# Side-chain changes in a nanobody directed at a putative pre-16S rRNA nuclease

The target is a putative pre-16S rRNA nuclease from Chloroflexota.

Target sequence: MRILSVDHGEKRIGLALSDETGTVASPLKVVEHISRTIDAAQVADIAVQNGVTLIVIGQSFDEEGNPNPAGRRSGRFADELKNQTNIPIELWDESFSTQDARTARIELGVSRKKRAGHQDVFAAVVILQSYIEANRKS

Starting nanobody, numbered sequentially along the chain: EVKLVESGGGLVQPGGSLRLSCAASGSTSILLLMGWYRQTPGKQRDLVADIWPTGYTNYGDSVKGRFTISRDNTKNTVYLQMNSLKPEDTAVYYCYGVLNYKDEYWGQGTQVTVSS

A model of the two together, with the target as the first chain:
Amino acid sequence: MRILSVDHGEKRIGLALSDETGTVASPLKVVEHISRTIDAAQVADIAVQNGVTLIVIGQSFDEEGNPNPAGRRSGRFADELKNQTNIPIELWDESFSTQDARTARIELGVSRKKRAGHQDVFAAVVILQSYIEANRKS
Amino acid sequence: EVKLVESGGGLVQPGGSLRLSCAASGSTSILLLMGWYRQTPGKQRDLVADIWPTGYTNYGDSVKGRFTISRDNTKNTVYLQMNSLKPEDTAVYYCYGVLNYKDEYWGQGTQVTVSS
Repeated sequence: MRILSVDHGEKRIGLALSDETGTVASPLKVVEHISRTIDAAQVADIAVQNGVTLIVIGQSFDEEGNPNPAGRRSGRFADELKNQTNIPIELWDESFSTQDARTARIELGVSRKKRAGHQDVFAAVVILQSYIEANRKS
Repeated sequence: EVKLVESGGGLVQPGGSLRLSCAASGSTSILLLMGWYRQTPGKQRDLVADIWPTGYTNYGDSVKGRFTISRDNTKNTVYLQMNSLKPEDTAVYYCYGVLNYKDEYWGQGTQVTVSS
């Protein structure tokens, strides 16, 4: 089981990938935004190339539990991606970070050199690690 | 216990090439992050390059375009191809690795000398 996570941004899309057992998240790459359709095609192709069996897309919400504007964009991206692949897709509430996922982000981001130009991909790592941790108990 | 063993250092003329290798032993798990730092006397260790199991890389500014990092996950081994070497690249090169998000391991270091 190999999981791909997506941090969908306006200008860039961060991608992280789990190991084959779906237990440890690593940064994969950053994709520059072109259009929803092209972005989805690129992510679908990356998923196939890496043997992905589940795609998790981060979604953000306002104080009332509704998707905020970024969360609505992530939802529309998820809908477009579903049109382009048969790989299962889940939206995942980004507020559901675990302590282990937050600790990993802090440790990986401490060096200024390691953090430069990589913030989008580490957001995807946090999304993926929080998903993995929340679903390990089943 | 995880042990990192470097090889491939030596003396080379300016413009030359070297390939460093670092193998991790004593772990049944793949190392998460692997890479290279370098140090000249009296200075801090500086990042040269690192690489994740996914192939995601990061390079120090002074080596971009000249050095290439790669890894073989099945061997828990990281490689550094160093091209267009300059006297300023002279240093002790240290392999490092991270087993989980906190446990760091360092090699003993290998000398690279770029001199006419």

All structures and binding outcomes here are computed predictions, and none has been checked by experiment.

## The CDR2 face

Round 1 makes the change N58V in CDR2. In terms of predicted binding, it is an improvement over the starting nanobody. Asn58 hydrogen-bonds to the target's His118, whereas Val58 packs against both His118 and Lys114, and the binder's framework residue Leu47 also comes to rest on Lys114. A branched hydrocarbon plausibly suits the histidine ring and the lysine's aliphatic stem better than an amide does. This variant becomes the working design.

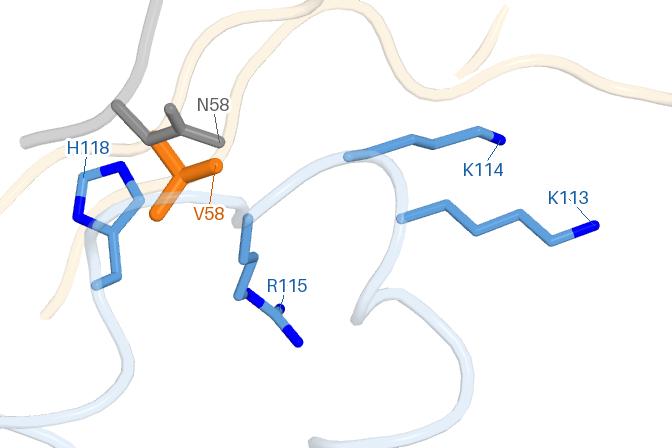
N58V beside target Lys113, Lys114, Arg115 and His118, with the old side chain gray, the new one orange and target residues blue. The close-ups each come from a single predicted structure, whose polar contacts are dashed; the text counts only contacts that most of the models share.

Round 2 tries W52Y, also in CDR2, which probably leaves the binder holding the target less tightly. Trp52 covers the target's Ser26, Pro27, Leu108 and Phe122, while the smaller tyrosine meets only Pro27 and Val125. The binder shifts, parting its Leu47 from Lys114 and its Val58 from His118. In this setting, the reduced nonpolar coverage may explain the loss, and Trp52 stays.

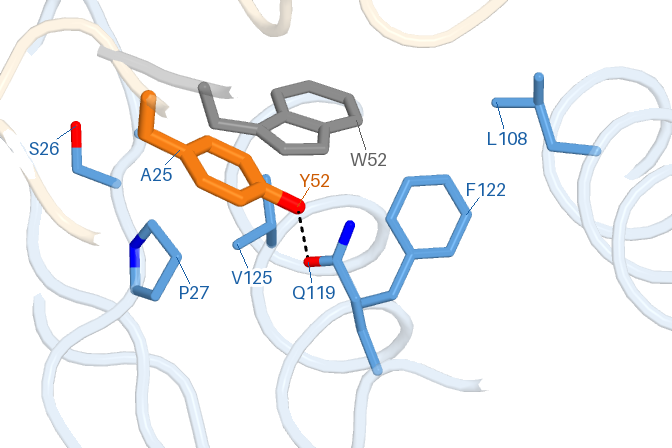
W52Y with target Ser26, Pro27, Leu108, Phe122 and Val125.

Round 3 combines T54I and Y56A in CDR2 with Y101E in CDR3. Once these are in the sequence, predicted affinity is far lower. In the working design, Thr54 and Tyr101 hydrogen-bond to the target's strand backbone at Pro27 and Ala25, respectively, and Tyr56 bonds to His118. All those side chains lose their hydroxyls, and the tyrosines their rings. No reliable binding arrangement emerges, so the blame cannot be divided, and the changes are dropped.

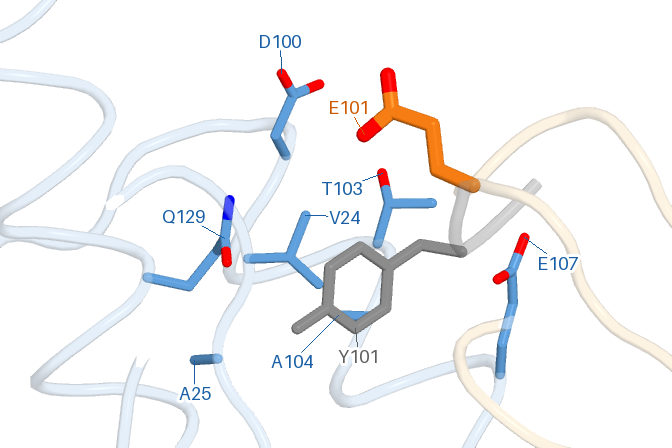
Y101E laid onto the earlier design's pose, near target Val24, Ala25, Glu107 and Gln129.

## CDR3 and the adjoining helices

Round 4 tests Y101W alone, which is expected to leave the complex about as strong as before. Tyr101 packs on the target's Val24 and Gln129 and hydrogen-bonds to Gln129 and the Ala25 backbone. Tryptophan keeps the Gln129 interactions but exchanges the others for packing on Ala104, Leu108 and Val125. The added nonpolar contact seems to balance what is surrendered, and the working design retains tyrosine.

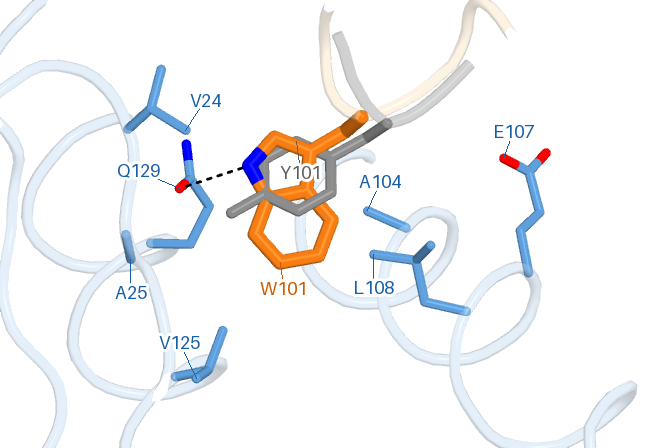
Y101W among target Val24, Ala25, Ala104, Leu108, Val125 and Gln129.

Round 5 brings together Y56E, Y101R and K102T. For predicted binding, this is a large step backward, and it is not adopted. The binder's Lys102 only grazes target Asp100 and Glu107, but Tyr56 lies on Pro27, His118 and Val121, and Tyr101 on Val24 and Gln129. Putting charges on these partly nonpolar surfaces is a plausible cause, though the variant has no dependable placement to inspect.

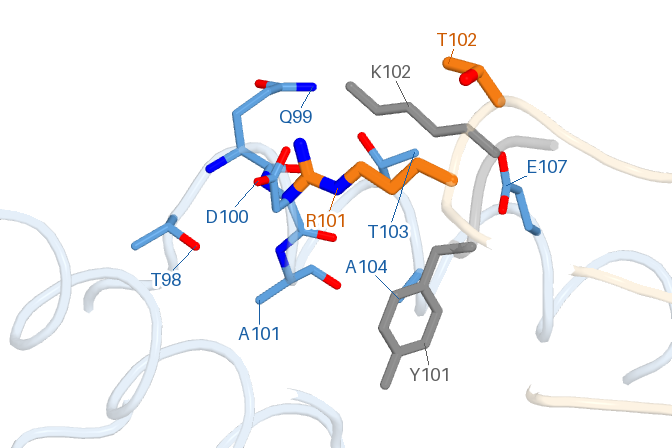
Y101R and K102T laid onto the earlier design's pose, near target Asp100, Thr103, Ala104 and Glu107.

## CDR1 and the length of CDR2

Round 6 introduces L32F in CDR1 with P53T and V58T in CDR2. These probably leave the nanobody binding much less tightly, and are set aside. Leu32 normally rests on the target's Val24, and Pro53 just brushes Ser26. Phenylalanine adds bulk, losing proline loosens the loop, and Thr58 puts a hydroxyl where a valine methyl was. With the binder's position unresolved, any of these could be responsible.

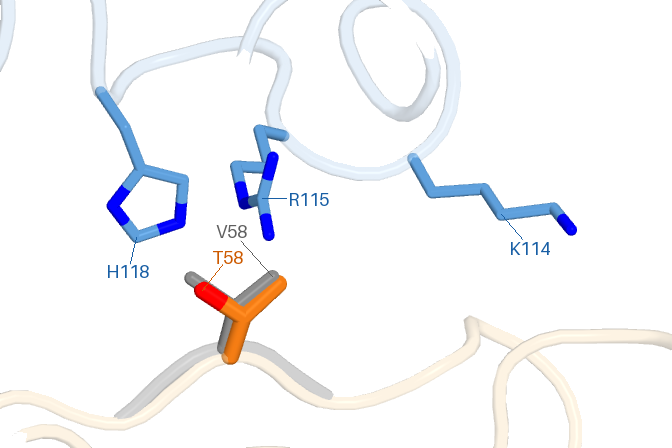
V58T laid onto the earlier design's pose, beside target Lys114, Arg115 and His118.

Round 7 applies D50E, P53R and Y56K, all in CDR2. With these in place, computed affinity is far lower. The binder's Asp50 has no consistent partner at this stage and Pro53 very little contact, so the clearest sacrifice is Tyr56, with its ring packing and its bond to target His118. That remains an inference, since no credible complex is obtained. The working design stands.

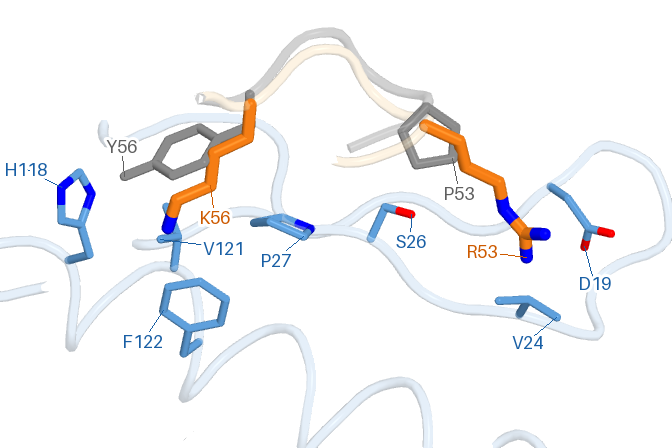
Y56K and P53R laid onto the earlier design's pose, near target Ser26, Pro27, His118 and Val121.

Round 8 makes the single change V58A, which is expected to weaken the complex. Alanine keeps no steady contact with the target, whereas valine reaches Lys114 and His118. Read with round 1, this suggests that valine contributes through its own packing, beyond simply removing a polar group. Val58 is kept.

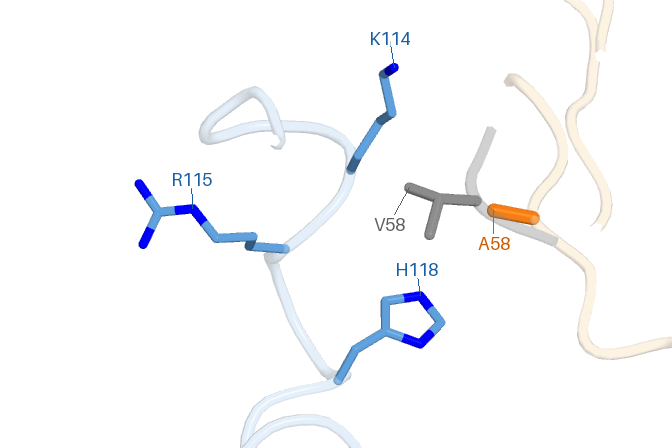
V58A beside target Lys114, Arg115 and His118.

Round 9 joins L32K, W52F and T54E. In predicted binding, the variant falls far behind the working design and is discarded. Lysine brings charge to the contact with target Val24, and phenylalanine offers a smaller ring to Pro27 and Phe122. Glutamate replaces a threonine that fits against Leu17, Ser26 and Leu28 while bonding to the Pro27 backbone. The modelled placement is too uncertain to separate these effects.

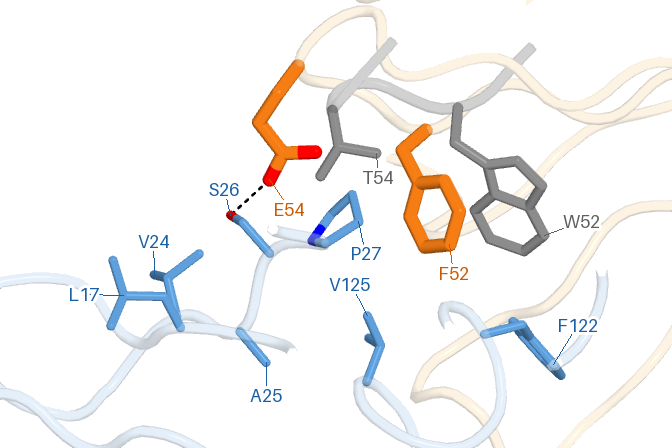
W52F and T54E near target Leu17, Ser26, Pro27 and Phe122.

## The aromatic positions and their neighbours

Round 10 combines W52Y, P53N and Y101W, which probably leave the binder gripping the target more tightly. The nanobody settles differently: Tyr52 packs on the target's Pro27 and Phe122, Asn53 hydrogen-bonds to Ser26, and Leu32 gains contact with Ser26 too. Trp101 gives up the tyrosine's contacts with Val24 and Gln129 but still bonds to the Ala25 backbone. It also packs on helical Arg105, Ile106 and Val125, and forms a main-chain hydrogen bond to Arg105.

Separately, W52Y is predicted to be harmful and Y101W neutral, and P53N is never tested alone. The gain therefore belongs to the combination, perhaps because the shifted arrangement suits these side chains together. All three enter the working design.

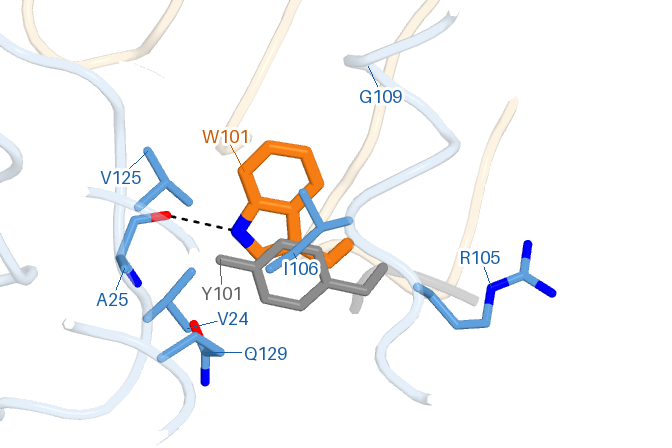
Y101W among target Ala25, Arg105, Ile106 and Val125.

Round 11 tries N53L, Y56W and K102R. Once they are made, predicted affinity is lower. Leu53 touches target Ser26 without hydrogen-bonding to it, although the binder's Thr54 now does. Trp56 spreads onto Leu28 and Phe122 but loses the bond to His118, from which Val58 also withdraws. Arg102 keeps the main-chain bond to Arg105 and adds packing there. The extra packing apparently fails to repay the losses, and the set is not retained.

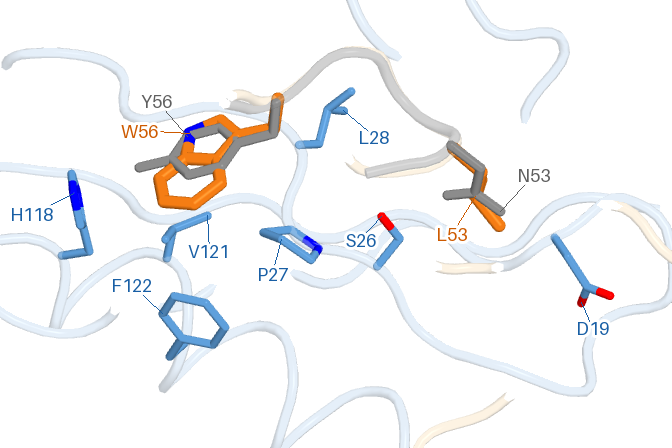
Y56W and N53L near target Ser26, Pro27, Leu28, His118 and Phe122.

Round 12 makes L32D together with V98D and W101F in CDR3. These changes are expected to weaken the complex and are not kept. Asp98 forms a salt bridge with target Arg105, where valine had no steady contact. However, Asp32 scarcely reaches Val24, and both it and Asn53 lose their hold on Ser26. Phe101 packs on Val24 and Ile106 and retains the main-chain bond to Arg105, but its ring has no donor for the Ala25 backbone. The new charge pair seems insufficient compensation.

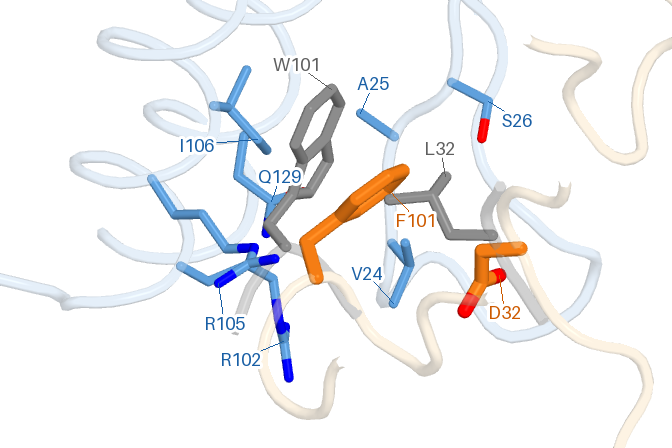
W101F and L32D near target Val24, Ala25, Ser26, Arg105 and Ile106.

## The surface around target Pro27

Round 13 tests Y52R alone. In terms of predicted binding, it is a major step back from the working design, with no trustworthy docking arrangement. Tyr52 lies against the rings of target Pro27 and Phe122, and a flexible, charged arginine is presumably a poor match for that nonpolar patch. Here the loss can be assigned to one position, and tyrosine stays.

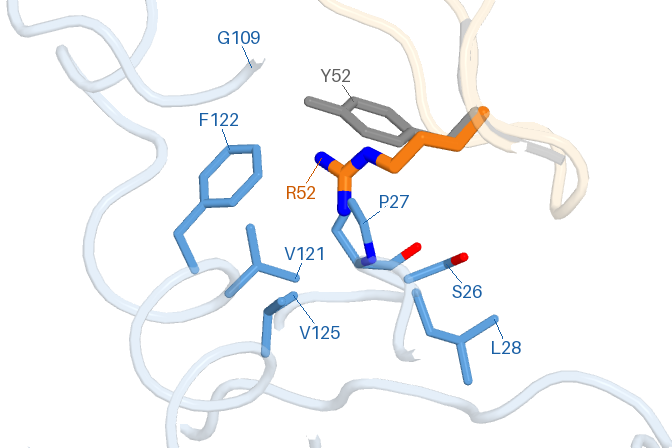
Y52R laid onto the earlier design's pose, near target Pro27, Val121, Phe122 and Val125.

Round 14 combines D50E, Y52L and the CDR3 change N100L, probably leaving the binder far less tightly bound. In the working design, Asp50 now forms a salt bridge with target Lys114, while Asn100 makes only glancing contact with Val24. Glutamate keeps the charge but alters its reach, and Leu52 is nonpolar but lacks a flat ring. Either could matter, but no well-defined complex is available to show how. None is carried forward.

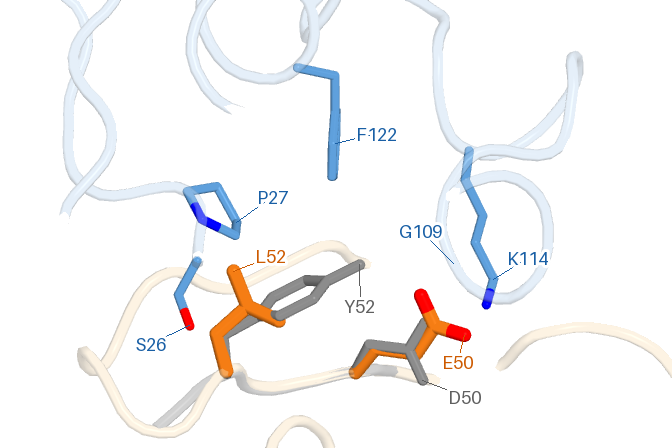
Y52L and D50E laid onto the earlier design's pose, near target Pro27, Lys114 and Phe122.

Round 15 introduces Y52W, V58F and W101F. With them in the sequence, modelled affinity is far lower. Trp52 packs on target Ser26, Pro27 and Phe122, and Phe58 still meets Lys114 and His118. The binder shifts, however, and its Leu32 leaves Ser26. Phe101 now packs on Arg105, Leu108 and Gln129, without the hydrogen bonds to Ala25 and Arg105. Those lost bonds may contribute, but the contacts do not fully explain so large a drop. The variant is passed over.

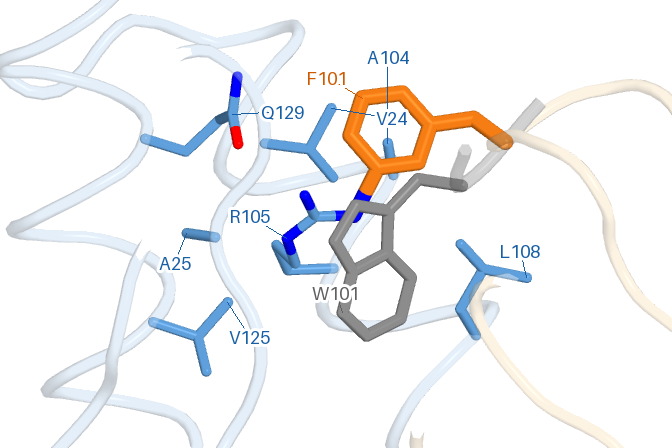
W101F among target Ala25, Arg105, Leu108 and Gln129.

Round 16 applies Y52S with Y96I and W101Y in CDR3, a set expected to weaken the complex greatly. Serine is too small to cover target Pro27 and Phe122 as Tyr52 does. The binder's Tyr96 has no regular target contact, though it may support the loop, and Tyr101 is tolerated in earlier designs. Position 52 is thus a reasonable suspect, but the binder's placement is uncertain. The changes are rejected.

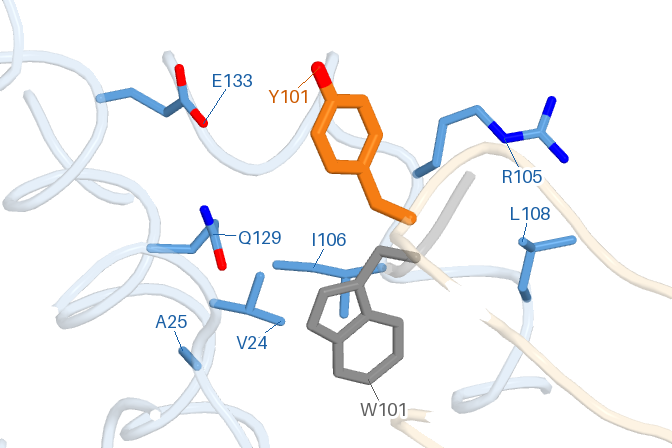
W101Y laid onto the earlier design's pose, near target Ala25, Arg105, Ile106 and Gln129.

Round 17 makes Y56M, Y96V and N100V. In predicted binding, this is a steep decline from the working design, which remains as it is. Methionine can pack but offers neither Tyr56's ring against target Pro27 and Val121 nor its hydroxyl for His118. The other two positions have little or no target contact, although they could affect the shape of CDR3. No convincing complex is produced to distinguish these possibilities.

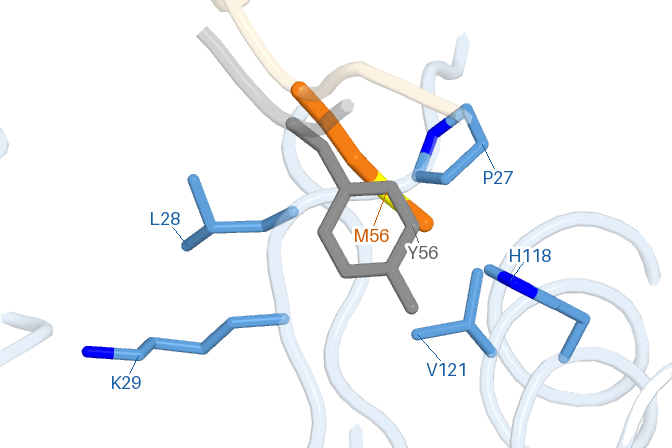
Y56M near target Pro27, Leu28, His118 and Val121.

## What the target favors

The best design overall comes from round 10 and carries W52Y, P53N, N58V and Y101W. It is predicted to bind far better than the starting nanobody, with moderate confidence in the modelled interface.

Final sequence: EVKLVESGGGLVQPGGSLRLSCAASGSTSILLLMGWYRQTPGKQRDLVADIYNTGYTVYGDSVKGRFTISRDNTKNTVYLQMNSLKPEDTAVYYCYGVLNWKDEYWGQGTQVTVSS

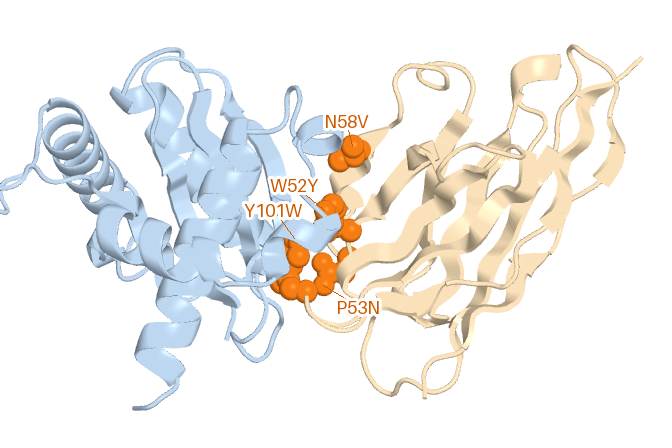
The whole final complex, with the target pale blue, the binder pale orange and side chains that differ from the start as orange spheres.

The predictions favor a binder that lies along the target's strand from Ala25 to Leu28 and packs against the neighbouring helices. Aromatic side chains carry much of this interface. Position 52 suits a large ring over Pro27 and Phe122, with tyrosine succeeding in the company of Asn53 and Trp101. Position 56 suits tyrosine, which both packs and bonds to His118. Position 101 suits a ring that can also donate a hydrogen bond, with tryptophan reaching the Ala25 backbone in the best design. At position 58, valine is preferred to asparagine or alanine against Lys114 and His118.

Around these, the best model places binder Leu32 on target Val24 and Ser26, Leu47 on Lys114, and the small polar Asn53 and Thr54 within bonding reach of Ser26 and the Pro27 backbone. The binder's Asp50 and Glu104 form salt bridges with Lys114 and Arg105, respectively, and the Lys102 main chain bonds to Arg105. None of these supporting residues is tested in isolation.

The predictions argue most directly against arginine at 52 and against trimming 58 to alanine. Less certainly, because the evidence comes from combined changes, they disfavor charge at 32, 54, 56 or 101, the loss of the ring at 52 or 56, and extra bulk gained at the cost of hydrogen bonds to the strand or His118.